The site on the ApaG protein of Erwinia tasmaniensis poses a mixed chemical problem. It is built mostly of beta strands, with small, largely nonpolar residues lying beside polar backbone groups and charged side chains. A binder has to cover this surface while compensating any polar group it shields from water.

Target: MNDTPRVCVQVQSAYIESQSAPEEERYVFAYAVTIRNVGRIAVQLIGRYWLITNGNGRETEVQGEGVVGEQPHIEPGGEYQYTSGAVLETPIGTMQGHYQMIDADSENFRVEIPVFRLAIATHIH

Starting minibinder: RPLTPAERRARRLELAQLAVAAAYRAKRAEIPAPRAGSLLSMVKVEHDGERLSHPVQFEWERR

In silico complex, binder last:
Amino acid sequence: MNDTPRVCVQVQSAYIESQSAPEEERYVFAYAVTIRNVGRIAVQLIGRYWLITNGNGRETEVQGEGVVGEQPHIEPGGEYQYTSGAVLETPIGTMQGHYQMIDADSENFRVEIPVFRLAIATHIH
Amino acid sequence: RPLTPAERRARRLELAQLAVAAAYRAKRAEIPAPRAGSLLSMVKVEHDGERLSHPVQFEWERR
């Protein structure tokens, strides 16, 4: 029986019309991430991996340390929120990936980020 | 009265849109089209009379 960390990820996204230029194939999106530690042990986010797929099927990988210049610790029952932008060459695409984490017992683990859409004119209210 | 969960989600997304728009406007020349990349920007955002410093990180695909 493992004392397994439990972390949930929720993402909201929206199109940024004011900074986009479809005639230049530039589509800017915001996405807001909420990361909740629903387990009983503290965790720390140390890295991120994204797979970005555009409307033409082109896949782009992004990997980096932390998020927004931080490697936050998230206490049991706590949450961490951050905002990020994405720039696509098509009006629709998806993002998915994982966070690399360590728990209070120094064990590495990954938290999957469920696929979410980046789209104009298709956002559900 | 307190906001409903839906209203809280909408407000959070509205703030995200403002922050990303401001960050992109300030840093668009540094987000190059030919390569995928990441850029971190710190912006100040006003929303409902509150001023916040808000880090924004961009991820982009190669054109």

The binder lays its first helix over target A14, A30 and A32 and pairs its second strand with target G85 and V87. All structures and binding outcomes here come from computation, not from measurement. Each mutant is made from the incumbent, the best design so far, and mutated positions always belong to the binder.

## Mutant 1

The binder bearing H to R at position 54 is predicted to stick far worse than the incumbent. H54, on the second strand, rests against target T83. Arginine may be too long or too charged here, but the mutant has no reliable pose to confirm this.

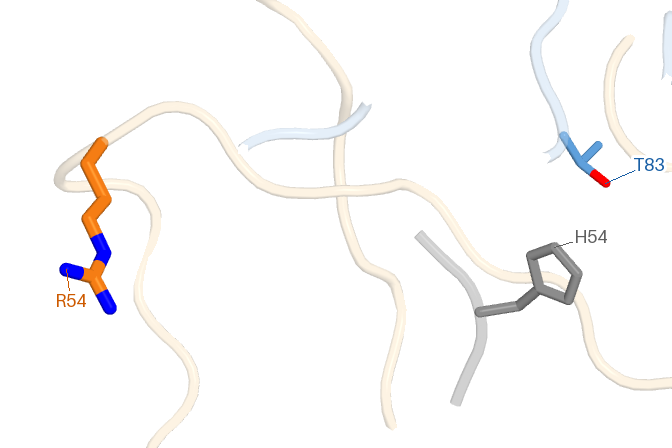
H to R at position 54 on the earlier pose near target T83, with the old side chain gray, the new orange and the target blue. These views use one predicted model apiece and draw its polar contacts as dashes; only those that persist from model to model count as bonds in the text.

## Mutant 2

Together, E to N at position 59 and E to D at position 61 are a predicted setback. The second strand loses E59's salt bridge to target R48 and backbone pairing with target G85 and V87, while D61 only grazes target T60. The pose shifts, and this pair alone cannot apportion blame.

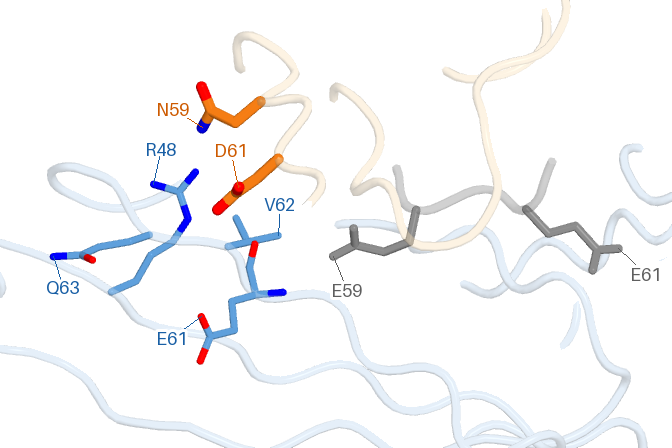
E to N at position 59 and E to D at position 61, with the old binder on the new pose, near target R48 and V62.

## Mutant 3

Q to R at position 17 with E to Q at position 61 yields a binder expected to grip far less firmly. Q17 contacts target A14, Y15 and I16, and E61 hydrogen-bonds to target N54. The mutant cannot be placed with confidence, leaving the cause open.

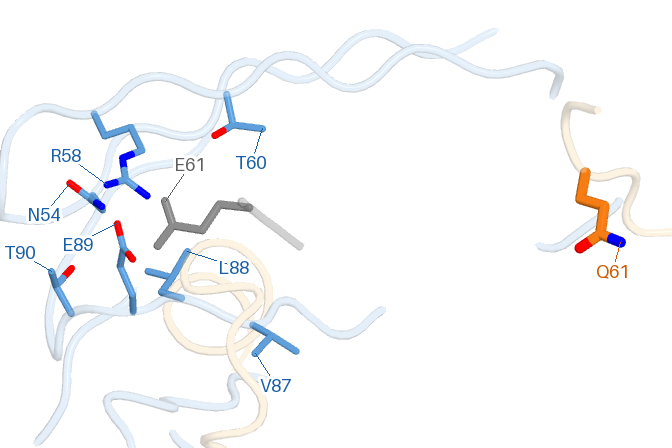
E to Q at position 61 on the earlier pose, near target N54, T60 and E89.

## Mutant 4

With A to H at position 16, the modelled grip is far looser. A16 sits on the helix against target T83. No dependable pose emerges, and a plausible reading is that the ring crowds the gap between helix and sheet.

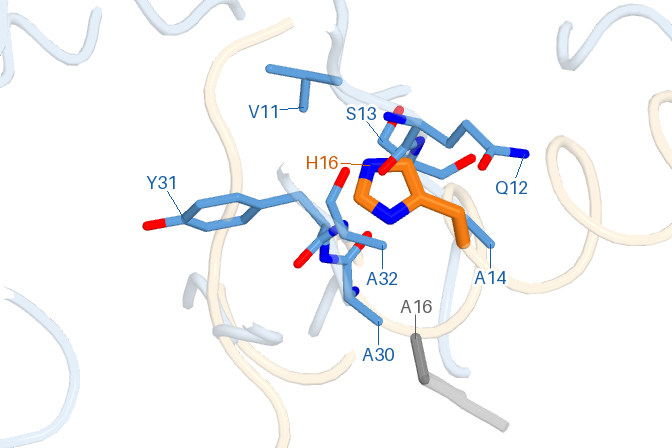
A to H at position 16 on the earlier pose, near target A14, A30 and A32.

## Mutant 5

The binder bearing A to E at position 16 and R to Q at position 63 is predicted to stick far worse. The original residues touch target T83 and E89, respectively, and the new pose is uncertain. Burying an acid or removing the terminal arginine's charge could each be costly.

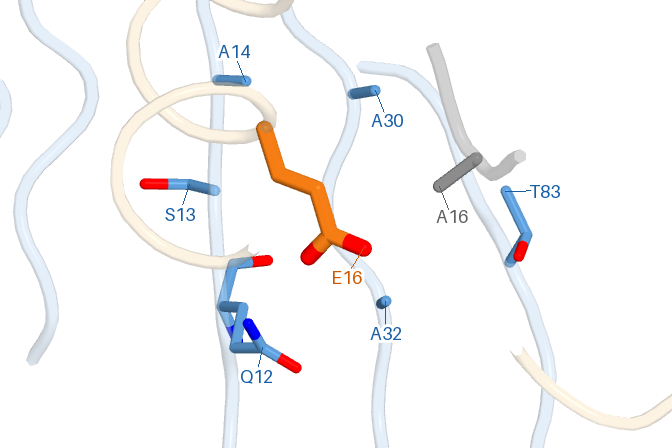
A to E at position 16 on the earlier pose, near target A32 and T83.

## Mutant 6

Introduced alone, R to H at position 63 is a large computed setback. R63 lies against target E89, so a long, positive side chain may suit that acidic loop. Without a trustworthy mutant pose, this remains an inference.

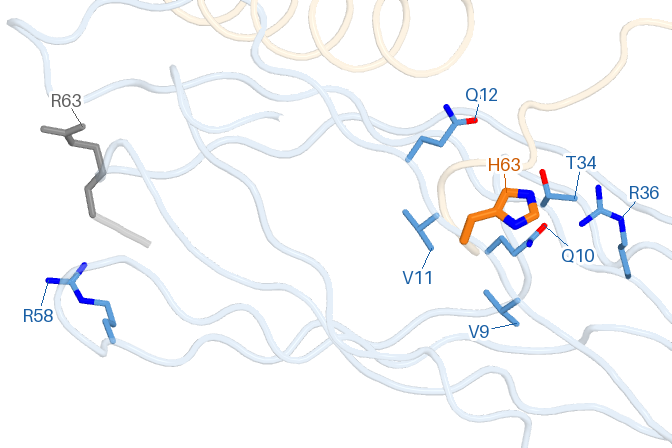
R to H at position 63 on the earlier pose, with target Q10, R36 and R58.

## Mutant 7

R to L at position 12 yields a binder predicted to grip about as firmly as the incumbent. Leucine keeps the helix's packing against target A32 and Q81 but drops the hydrogen bond to target T34, which therefore looks dispensable.

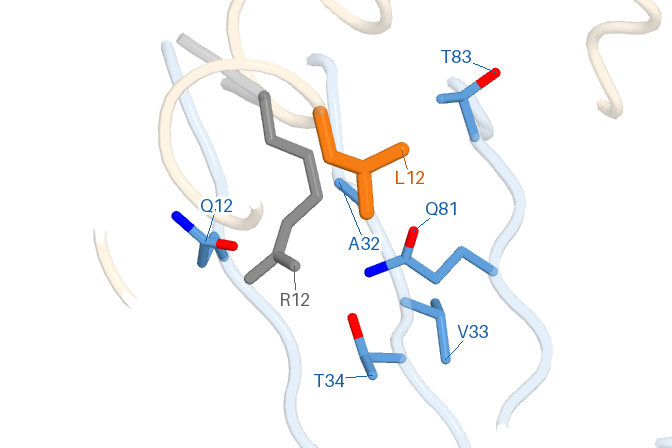
R to L at position 12, near target A32, T34 and Q81.

## Mutant 8

With A to T at position 16 and A to H at position 36, the modelled grip is essentially unchanged. T16 reaches target A32 as well as T83, while loop residue 36 loses a faint contact with target T60. Position 16 apparently has room for modest growth.

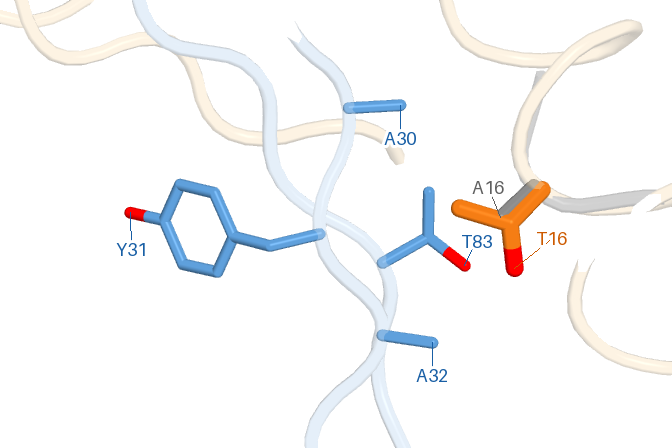
A to T at position 16, near target A32 and T83.

## Mutant 9

The binder bearing V to N at position 20 and R to D at position 62 is expected to stick far worse. V20 covers target A30 and G85, and the R62 backbone bonds to target R58. No clear pose results; an amide on a nonpolar patch and the tail's charge reversal are both suspects.

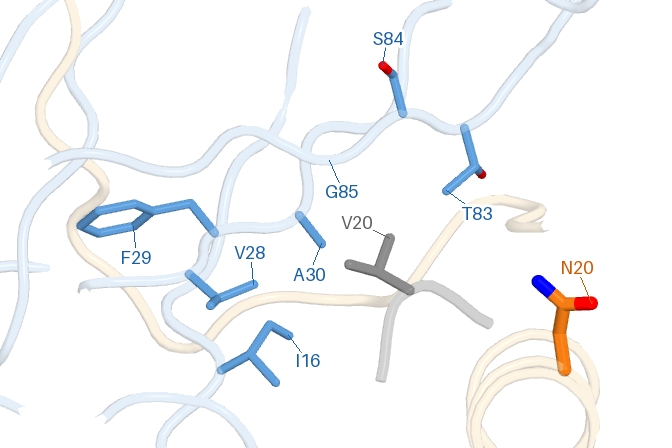
V to N at position 20 on the earlier pose, near target A30 and G85.

## Mutant 10

On its own, E to D at position 61 is neutral for predicted binding. The shorter acid keeps hydrogen bonds to target N54 and the target E89 backbone. This suggests that mutant 2 suffers from its position 59 mutation, alone or in combination.

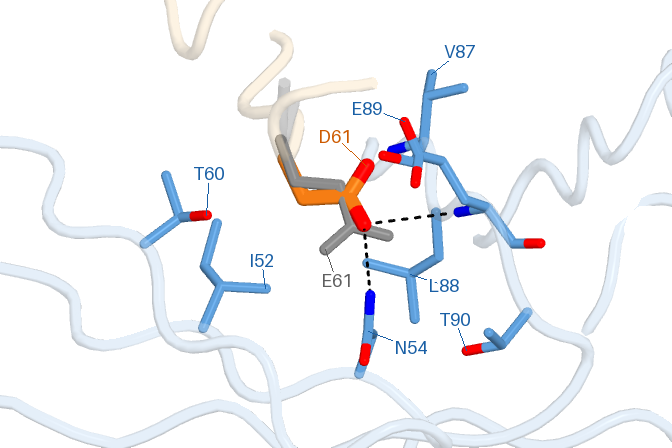
E to D at position 61, near target N54, L88 and E89.

## Mutant 11

L to N at position 13 with R to K at position 62 yields a far weaker computed grip. L13 spans target Q12, S13 and A14, and asparagine may cover them poorly. The pose is unresolved, however, and the lysine could contribute too.

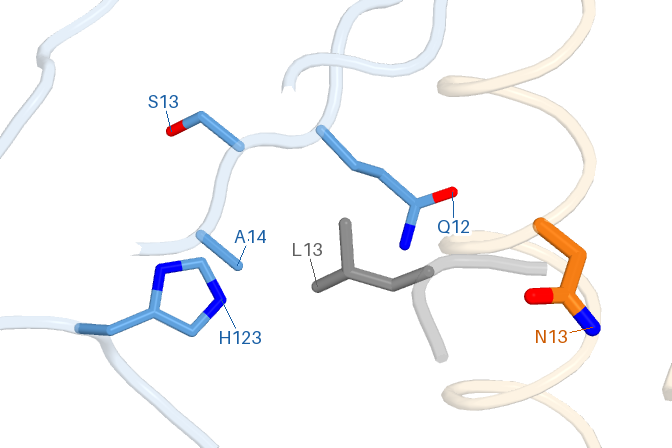
L to N at position 13 on the earlier pose, near target Q12, S13 and A14.

## Mutant 12

With L to R at position 40, the predicted grip is about the same. On the first strand, arginine preserves contact with target V68, bonds to its backbone and reaches target G69. The cost of ordering and desolvating it may offset these additions.

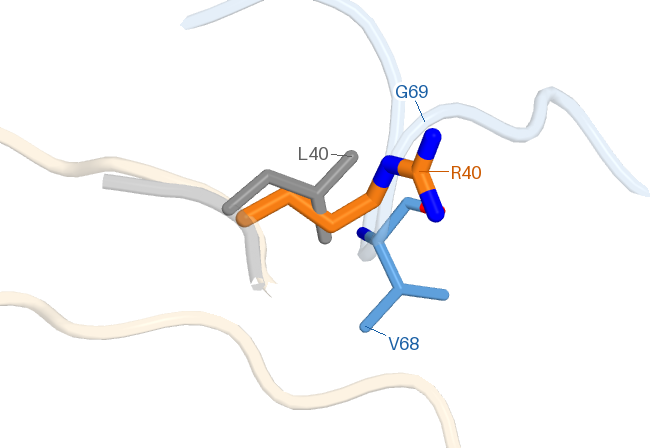
L to R at position 40, near target V68 and G69.

## Mutant 13

The binder bearing H to V at position 54 is predicted to stick better, and replaces the starting design as incumbent. Valine only brushes target T83, but binder Q57 gains a backbone hydrogen bond with that residue and packing against target R48. Beta-branched valine favors strands, so it may help by settling the pairing.

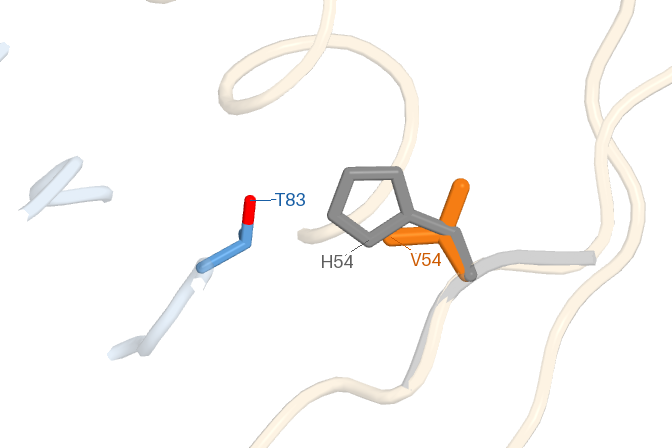
H to V at position 54, near target T83.

## Mutant 14

Together, P to S at position 34 and F to L at position 58 improve predicted binding, and both carry forward with V54. Loop position 34 has no lasting target contact either way, and leucine covers target G85 as phenylalanine does. Binder R63 gains a bond to the target E24 backbone, but the contacts credit neither mutation individually.

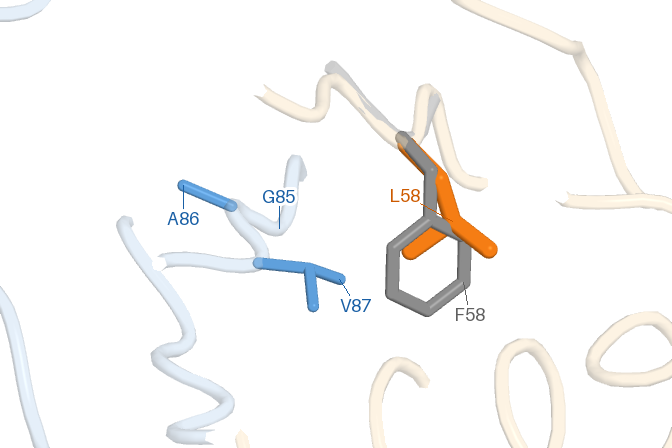
F to L at position 58, near target G85, A86 and V87.

## Mutant 15

R to K at position 12 with L to Q at position 58 yields a binder modelled to grip far less firmly. K12 loses arginine's bond to the target Y82 backbone and merely skims target A32 and Q81, while Q58 hardly meets target G85. Weaker packing at either spot could be responsible.

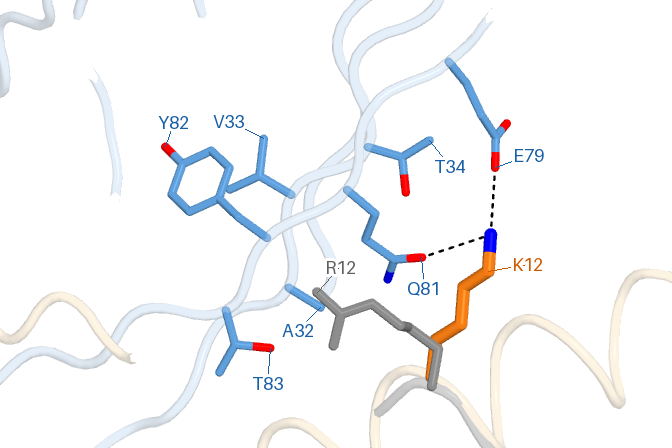
R to K at position 12, near target A32, Q81 and Y82.

## Mutant 16

With A to S at position 36, the computed grip is about as tight as before. This loop residue grazes target T60, and serine also brushes target E61, so the hydroxyl seems to find no useful partner.

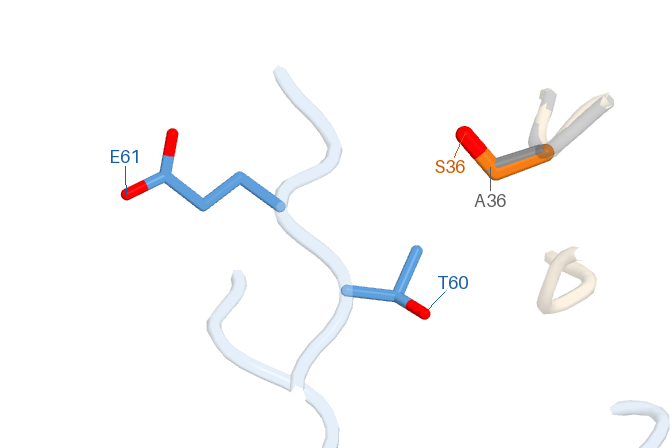
A to S at position 36, near target T60 and E61.

## Mutant 17

The binder bearing R to W at position 28 is predicted to stick worse. Tryptophan removes a like-charge approach to target R26 and packs against target R26 and V87. However, binder Y24 trades its contacts with target R26 for target G85, which binder L58 loses. Disturbing these neighbors probably outweighs the local gain.

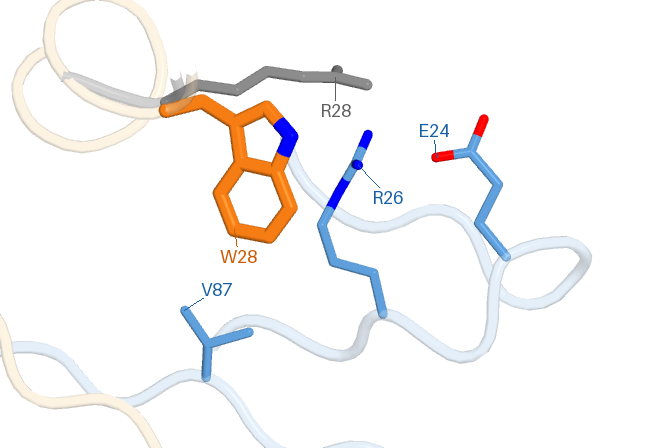
R to W at position 28, near target E24, R26 and V87.

## Mutant 18

Introduced into the second strand, P to F at position 55 is a large predicted setback. Proline nestles against target V68, whereas the mutant has no convincing pose. Added bulk or lost backbone restraint may explain it.

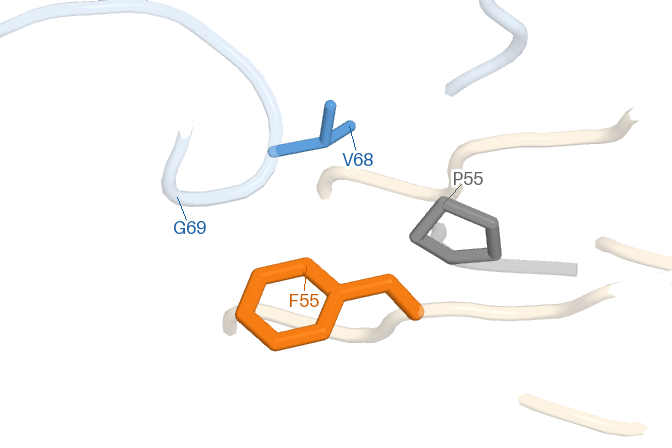
P to F at position 55 on the earlier pose, near target V68 and G69.

## Mutant 19

L to F at position 40 yields a binder expected to grip about as firmly, so the incumbent stays. The ring keeps contact with target V68 and adds target G69. As with arginine, extra reach brings no evident benefit.

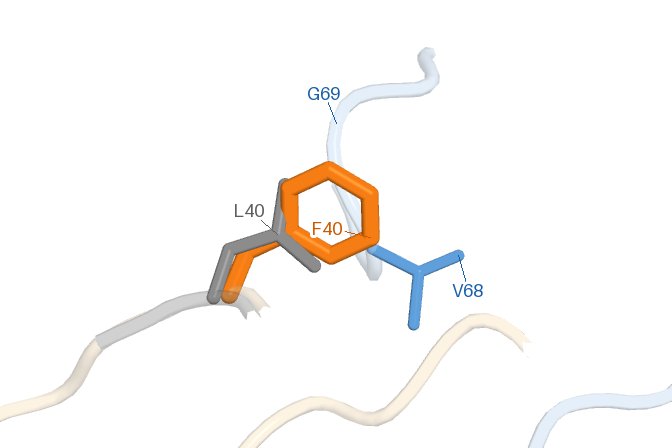
L to F at position 40, near target V68 and G69.

## What the target favors

The best design is mutant 14, predicted to bind far better than the start. It carries P to S at position 34, H to V at position 54 and F to L at position 58.

Final sequence: RPLTPAERRARRLELAQLAVAAAYRAKRAEIPASRAGSLLSMVKVEHDGERLSVPVQLEWERR

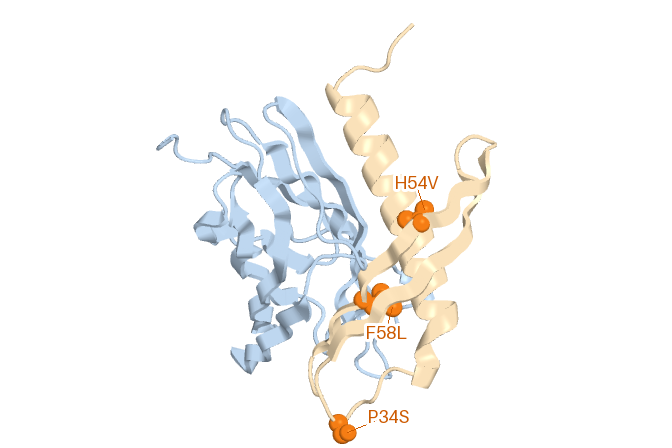
The final complex, with the target pale blue, the binder pale orange and side chains that differ from the start as orange spheres.

The predictions favor a binder strand whose Q57, E59 and E61 backbones pair with target T83, G85 and V87. They support glutamate at 59 facing target R48, either acid at 61, valine at 54, proline at 55 and arginine at 63. A nonpolar residue seems preferable at 58, though that evidence comes from double mutants.

On the helix, the favored design covers the sheet with L13, V20 and Y24, with arginine or leucine accepted at 12 and a small residue at 16. Positions 36 and 40 tolerate the substitutions tried. The predictions argue against bulky rings at 16, 28 and 55, arginine at 54, histidine at 63 and, less certainly, polar amides at 13, 20 and 58.